Client: The target is a four helix bundle protein from the Bacteroidota/Chlorobiota group, possibly just one domain of it, and the site lies mostly on its helices.

The target sequence is: MFDDEDNDFDFNEEDFDPSEFQREQERIHNLPVYKKAMEIAAITQAICESIDPKKDDLDIRSMMLQNAYVIGSKISGAEGGDLFTLRMENAVIIKIHARELLAQTSLCQAEGLSNNHYLQILRDEIEQFKLLFIEWVKSFDKTNDIKDDWGLFYD

The binder is a nanobody, which starts as: EVQLVESGGGLVQPGRSLTLSCAASGFTVEDYLMGWYRQAPGKQRELVAAILVKHIIPADSVKGRFTISRDNAKNSIYLQMNSLRPEDTALYYCAATNFDYGIKDRYWGQGTQVTVSS

Predicted structure:
Amino acid sequence: MFDDEDNDFDFNEEDFDPSEFQREQERIHNLPVYKKAMEIAAITQAICESIDPKKDDLDIRSMMLQNAYVIGSKISGAEGGDLFTLRMENAVIIKIHARELLAQTSLCQAEGLSNNHYLQILRDEIEQFKLLFIEWVKSFDKTNDIKDDWGLFYD
Amino acid sequence: EVQLVESGGGLVQPGRSLTLSCAASGFTVEDYLMGWYRQAPGKQRELVAAILVKHIIPADSVKGRFTISRDNAKNSIYLQMNSLRPEDTALYYCAATNFDYGIKDRYWGQGTQVTVSS
């Protein structure tokens, strides 16, 4: 019998434990890679707020903020399950958005939107994030997996 | 309850200095992106300076004249404003931003008025 209260595709209310949810969120928020992502989001926010909106015709600020927030949300997504391929899919998205954010620091500099000193602070923080990201991805359990039906991460 | 209370504003002559203070309660300033913002009449609110851990990001418009600092023991941030100009006249706000779940957890003080005139 299907009804929305017992639908396993959404969640099972009998198995939901609010204190377990809180402990899992605290674990994720204490990951070094997550903390660095939040620092990057904070620095990105401050840089974007220092930019004169009248000079930013391409709305680079919005693109930078979106990239910064995706990084954190996808770390949480990768931590929400334990299947290796699904975790790696989130990791690939994180990598792409971190590289885009890095490229946007160069675009900001070229367009004269921000001081290169402040942009360099962000670049350095992205480099530190990369080091933490590498160690975080090494922690993924490769034995708990399903094959990707698009052929990624397999032969 | 999160609260931010600014103080230290006032009327000053051009070229003089002021120090603004922001006392925080309900959270630890060291854990948040803390910033000073200002809003002049008819203008949008703009960042003056921000501090996160040990990174300081001053806005270009006040570069070299204004310095943000943090005192963790007093759970406060400060804005040292030197060489004040009439264009610095504005309502100055302290803000605290928590990035767990994004920018939606930003808190503002009520503001303190700084007026620079002869």

How should I read the comparisons?

Consultant: The structures and binding effects are all model predictions, so experiments might show something different. Each variant is made from the incumbent, the best design so far, and compared with it. Numbering is sequential along each chain and follows no antibody scheme.

Client: What does F99Y do, in the binder's CDR3 loop?

Consultant: The starting design has no reliable placement on the target, so I can't say what Phe99 touches. The variant ranks lower. Its placement is also uncertain, which leaves the cost of the added hydroxyl unexplained, and Phe99 stays.

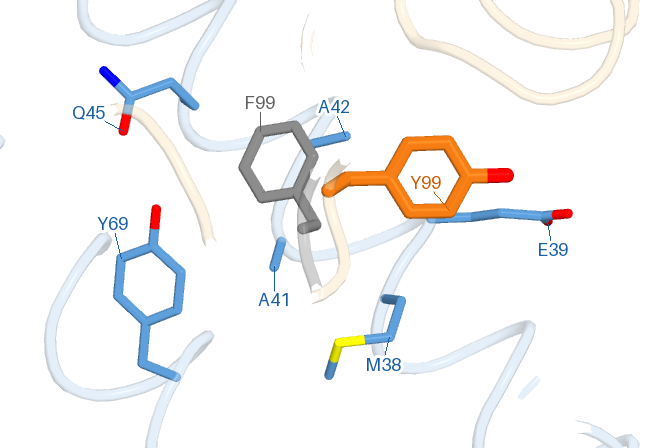
Mutation F99Y, with the old side chain in gray, the new one in orange, and target residues including Met38, Ala42, Gln45 and Tyr69 in blue. Throughout, dashed lines are the polar contacts of just the one model drawn; the text follows the consensus of the predictions, so the two can differ.

Client: And R106L, also in CDR3?

Consultant: Arg106 likewise has no dependable contacts at this stage. Predicted affinity falls, so the start remains the incumbent. Leucine removes a positive charge, but with the binding mode still unsettled, I can't tie the result to a particular interaction.

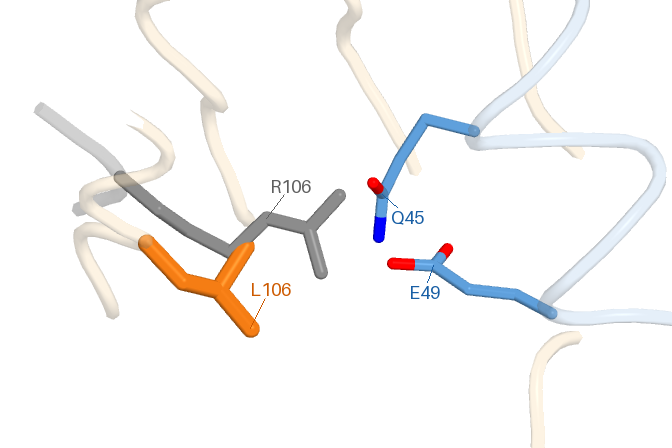
Mutation R106L, shown with target residues Gln45 and Glu49.

Client: What about P58Y in CDR2?

Consultant: The partners of Pro58 are unknown for the same reason. This variant ranks higher and becomes the incumbent. The nanobody now has a defined position, with a backbone hydrogen bond between its Tyr58 and target Tyr118. Proline restricts the backbone and has no amide hydrogen, so replacing it may let this stretch adopt a shape suited to that bond.

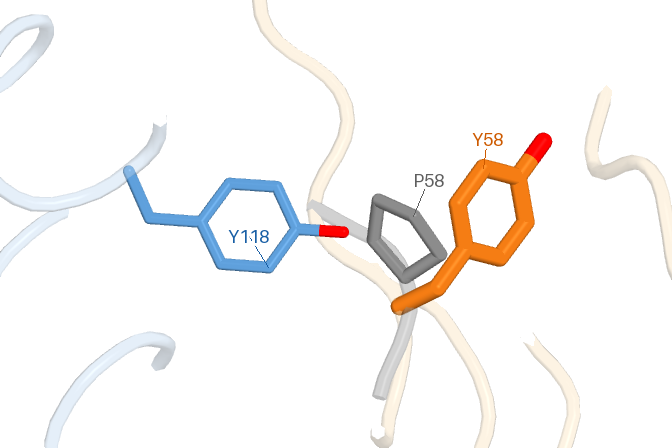
Mutation P58Y, shown with target Tyr118.

Client: Does Y58W change anything at that position?

Consultant: Tyr58 has that backbone bond to target Tyr118. Tryptophan is predicted to be deleterious, and tyrosine is kept. The bond survives, but neighboring binder Ile57 loses its contact with target Ala46. The larger ring may disturb the local fit, so the side chain seems to matter along with the backbone.

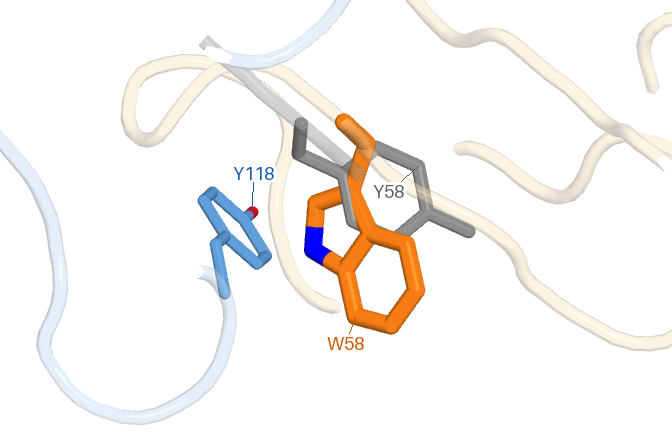
Mutation Y58W, shown with target Tyr118.

Client: How does V53S fare, also in CDR2?

Consultant: Val53 makes no lasting contact with the target. Predicted affinity rises sharply, and Ser53 is carried forward with Tyr58. Serine has no consistent partner either, although binder Lys104, over in CDR3, now rests against target Tyr69. Local contacts don't explain so large a gain. A small polar residue may suit the loop's shape or exposure better than a branched, nonpolar one.

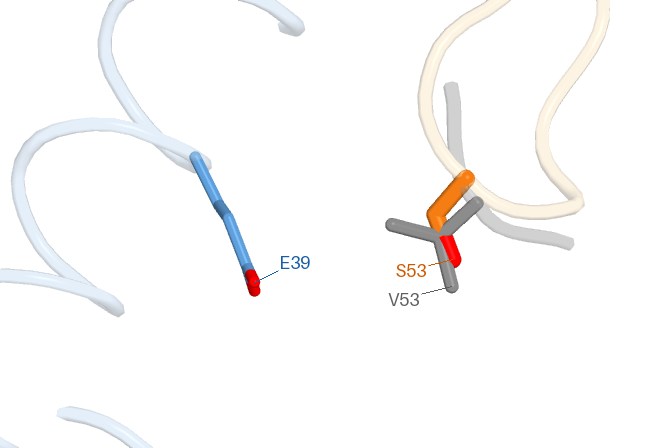
Mutation V53S, shown with target Glu39.

Client: Back in CDR3, what happens with G102H?

Consultant: Gly102 lightly brushes target Tyr69, Gly72 and Ser73. The variant ranks far lower and is dropped. His102 finds no stable partner, and binder Lys104 comes away from target Tyr69. Glycine probably allows a close approach or a backbone turn that a bulky side chain prevents.

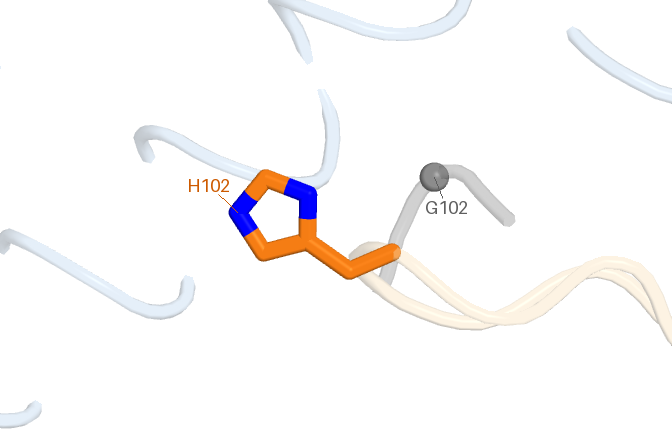
Mutation G102H, with the old binder superimposed on the new pose.

Client: How does F99Y behave now that Ser53 and Tyr58 are present?

Consultant: In this incumbent, Phe99 lies against target Ala41, Ala42, Gln45 and Tyr69. The mutation is predicted to be strongly deleterious, so Phe99 remains. Tyrosine sits against target Met38 and Ala42 instead, and binder Leu33 in CDR1 loses target Gln45. The small alanines seem to offer a nonpolar floor for a ring, where a hydroxyl that needs space and a bonding partner fits poorly.

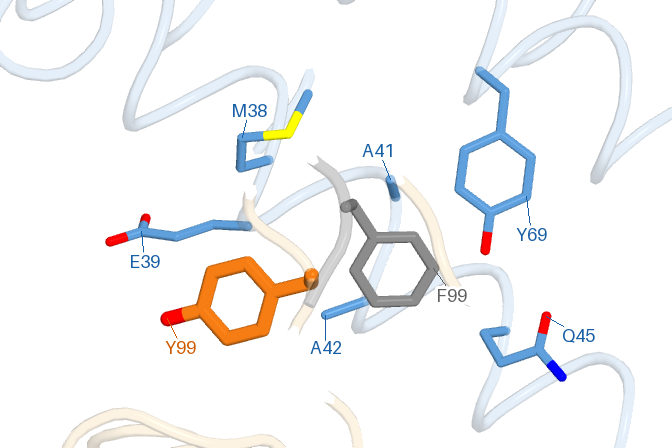
Mutation F99Y, shown with target residues including Met38, Ala41, Ala42, Gln45 and Tyr69.

Client: What about G102Y?

Consultant: This again replaces the glycine that skims target Tyr69, Gly72 and Ser73. Predicted affinity falls steeply, and glycine stays. Tyr102 holds no contact of its own, while binder Leu33, Leu52 and Tyr101 lose their packing with target Gln45, Ala42 and Gln25, respectively. As with histidine, bulk seems hard to accommodate, and here the disruption reaches all three binding loops.

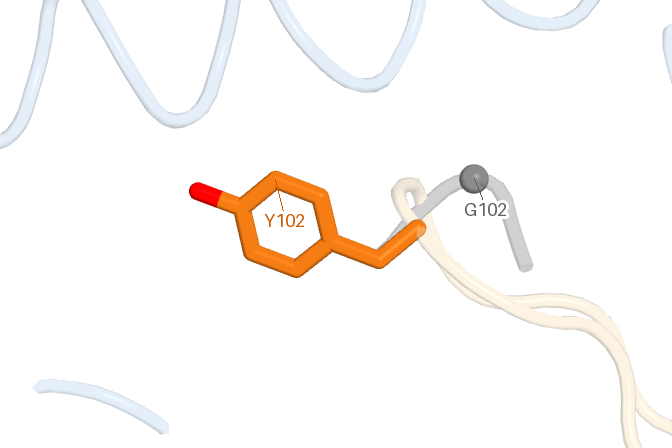
Mutation G102Y, with the old binder overlaid on the new pose.

Client: And F99I?

Consultant: It removes the ring that meets target Ala41, Ala42, Gln45 and Tyr69. The variant ranks much lower, leaving the incumbent unchanged. Ile99 contacts target Glu39 instead, and binder Leu33, Leu52 and Tyr101 lose the same packing as with G102Y. Being nonpolar is apparently not enough, since a shorter, branched side chain lacks the ring's reach and flat face.

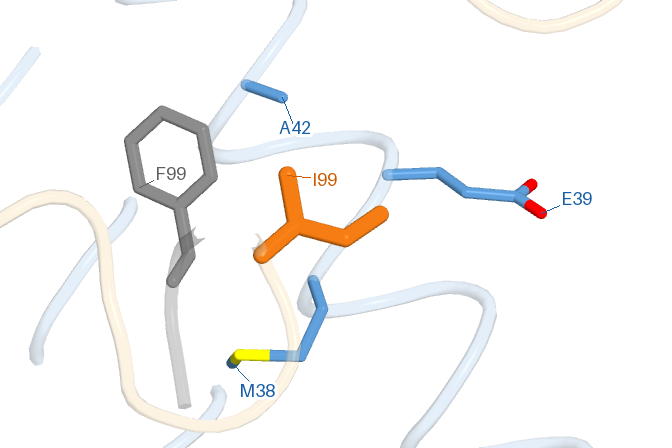
Mutation F99I, with the old binder overlaid on the new pose beside target Met38, Glu39 and Ala42.

Client: What does K104T do, further along CDR3?

Consultant: Lys104 leans on target Tyr69. There is a large fall in predicted affinity, so lysine is retained. Thr104 makes no persistent contact, and binder Leu33 parts from target Gln45. Lysine's long hydrocarbon stem can lie along an aromatic ring, and threonine is probably too short to do so here.

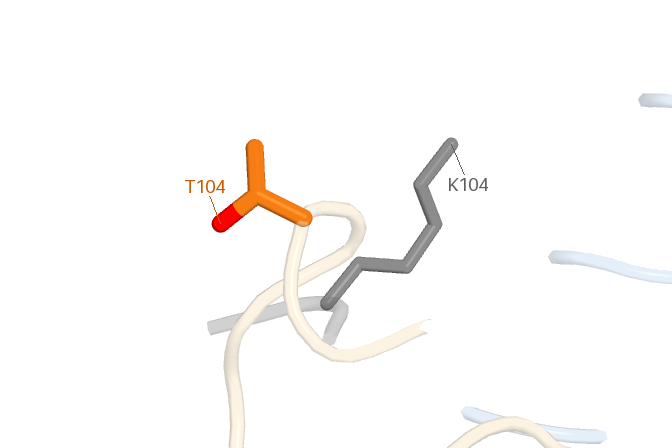
Mutation K104T, with the old binder superimposed on the new pose.

Client: How does F99L compare with the incumbent?

Consultant: Phe99 still occupies the patch formed by target Ala41, Ala42, Gln45 and Tyr69. Leucine ranks far lower and is not adopted. It only grazes target Met38 and Ala42. Binder Leu47 gains contact with target Ala46, but binder Leu52, Ile57 and Tyr101 lose their packing with target Ile43, Ile47 and Gln25, respectively. This suggests that the whole nanobody shifts without the ring to seat it.

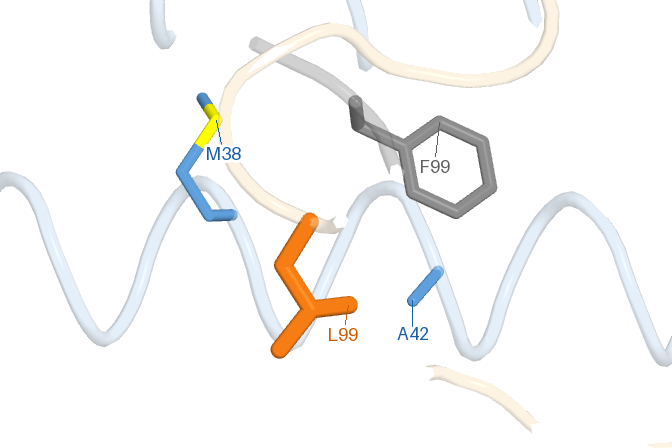
Mutation F99L, with the old binder overlaid on the new pose beside target Met38 and Ala42.

Client: Turning to CDR2, what about L52V?

Consultant: Leu52 touches target Glu39, Ala42 and Ile43. The mutation is predicted to be beneficial, and it joins Ser53 and Tyr58 in the incumbent. Val52 keeps target Ala42 and Ile43 but no longer packs against Glu39. The shorter side chain may fit the nonpolar patch without crowding a charged residue that prefers water.

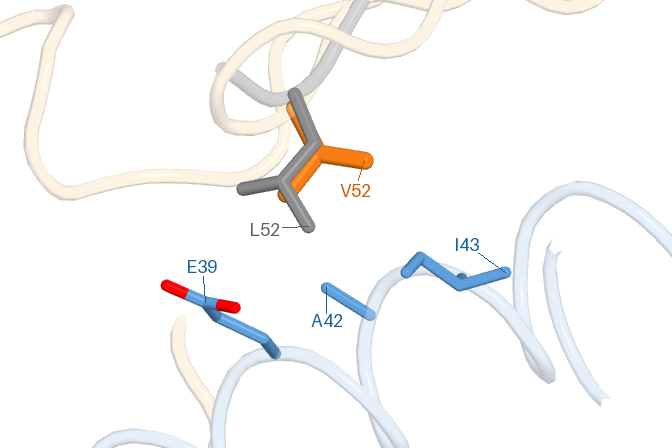
Mutation L52V, shown with target Glu39, Ala42 and Ile43.

Client: And I56M, in the same loop?

Consultant: Ile56 makes only glancing contact with target Tyr118. The variant ranks about level with the incumbent, so Ile56 stays. Methionine touches that tyrosine just as lightly, and binder Ile57 loses target Ile47 at no evident net cost. Position 56 seems peripheral enough to accept either nonpolar side chain.

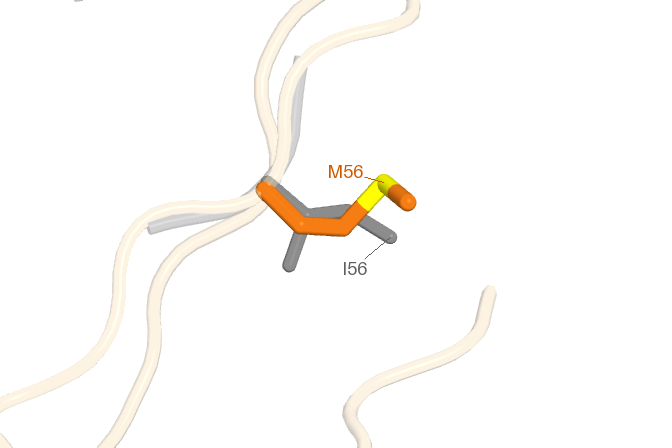
Mutation I56M, with no target residue near enough to be drawn.

Client: What comes of D100E in CDR3?

Consultant: Asp100 sits just within reach of target His29, Tyr34 and Met38. The change is predicted to be neutral and is not carried forward. Glu100 has the same charge and the same faint contacts, so its extra length appears to add nothing.

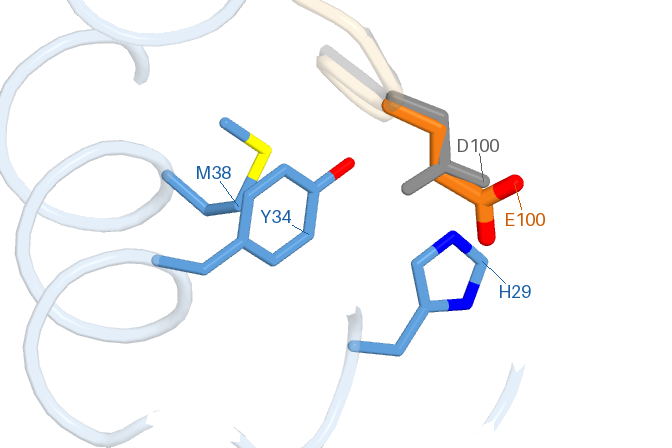
Mutation D100E, shown with target His29, Tyr34 and Met38.

Client: With Val52 in place, what does F99L do?

Consultant: Here too, Phe99 rests on target Ala41, Ala42, Gln45 and Tyr69. Predicted affinity again falls sharply, and the incumbent stands. Leucine reaches the alanines this time but misses target Gln45 and Tyr69. Binder Tyr101 also loses its backbone hydrogen bond to target Tyr34 and its packing with target Ser76. Phenylalanine likely both spans the patch and positions the loop around it.

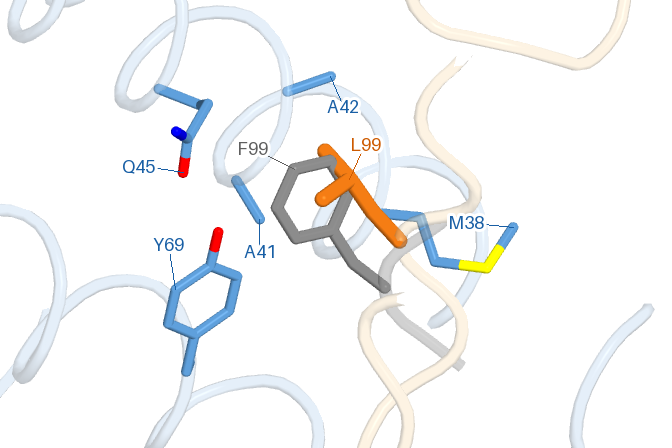
Mutation F99L, shown with target Met38, Ala41, Ala42, Gln45 and Tyr69.

Client: Which design is best overall?

Consultant: L52V/V53S/P58Y, which ranks far higher than the start and has a well-defined predicted interface.

Its sequence is: EVQLVESGGGLVQPGRSLTLSCAASGFTVEDYLMGWYRQAPGKQRELVAAIVSKHIIYADSVKGRFTISRDNAKNSIYLQMNSLRPEDTALYYCAATNFDYGIKDRYWGQGTQVTVSS

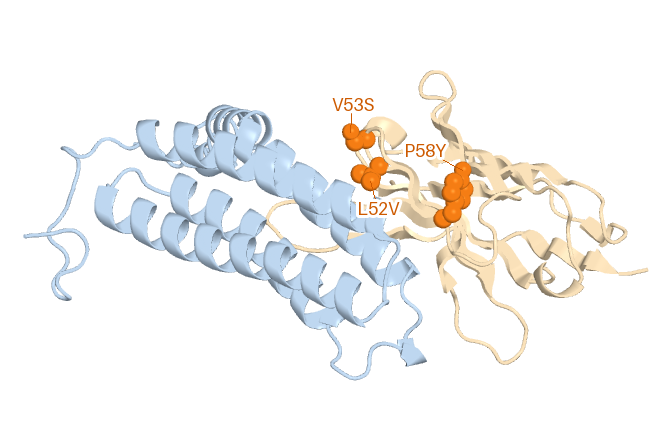
The whole final complex, with the target in pale blue, the binder in pale orange and the side chains of L52V/V53S/P58Y as orange spheres.

Client: So what does this target want from a binder?

Consultant: In CDR3, the predictions favor a plain aromatic ring at 99, set against target Ala41, Ala42, Gln45 and Tyr69. They also favor glycine at 102 and the long lysine at 104 beside target Tyr69. In CDR2, they prefer compact Val52 on target Ala42 and Ile43, small polar Ser53, whose effect seems indirect, and Tyr58 with its backbone bond to target Tyr118.

Other binder residues support the modelled interface, though no variant changes them. Leu33 meets target Ala42 and Gln45, and Ile57 covers target Ala46, Ile47 and Tyr118. His55 lies against target Ile43 and Ile121 and hydrogen bonds to Glu125, while Tyr101 bonds to target Gln25 and Tyr34. From the framework, Tyr37 and Leu47 contact target Glu49. That glutamate also forms a salt bridge with binder Arg106, which, together with the R106L result, argues for a positive charge at 106.

The predictions disfavor tyrosine, isoleucine or leucine at 99, bulky rings at 102, threonine at 104, leucine at 106, and proline or tryptophan at 58. The conservative mutations at 56 and 100 are tolerated but bring no predicted gain.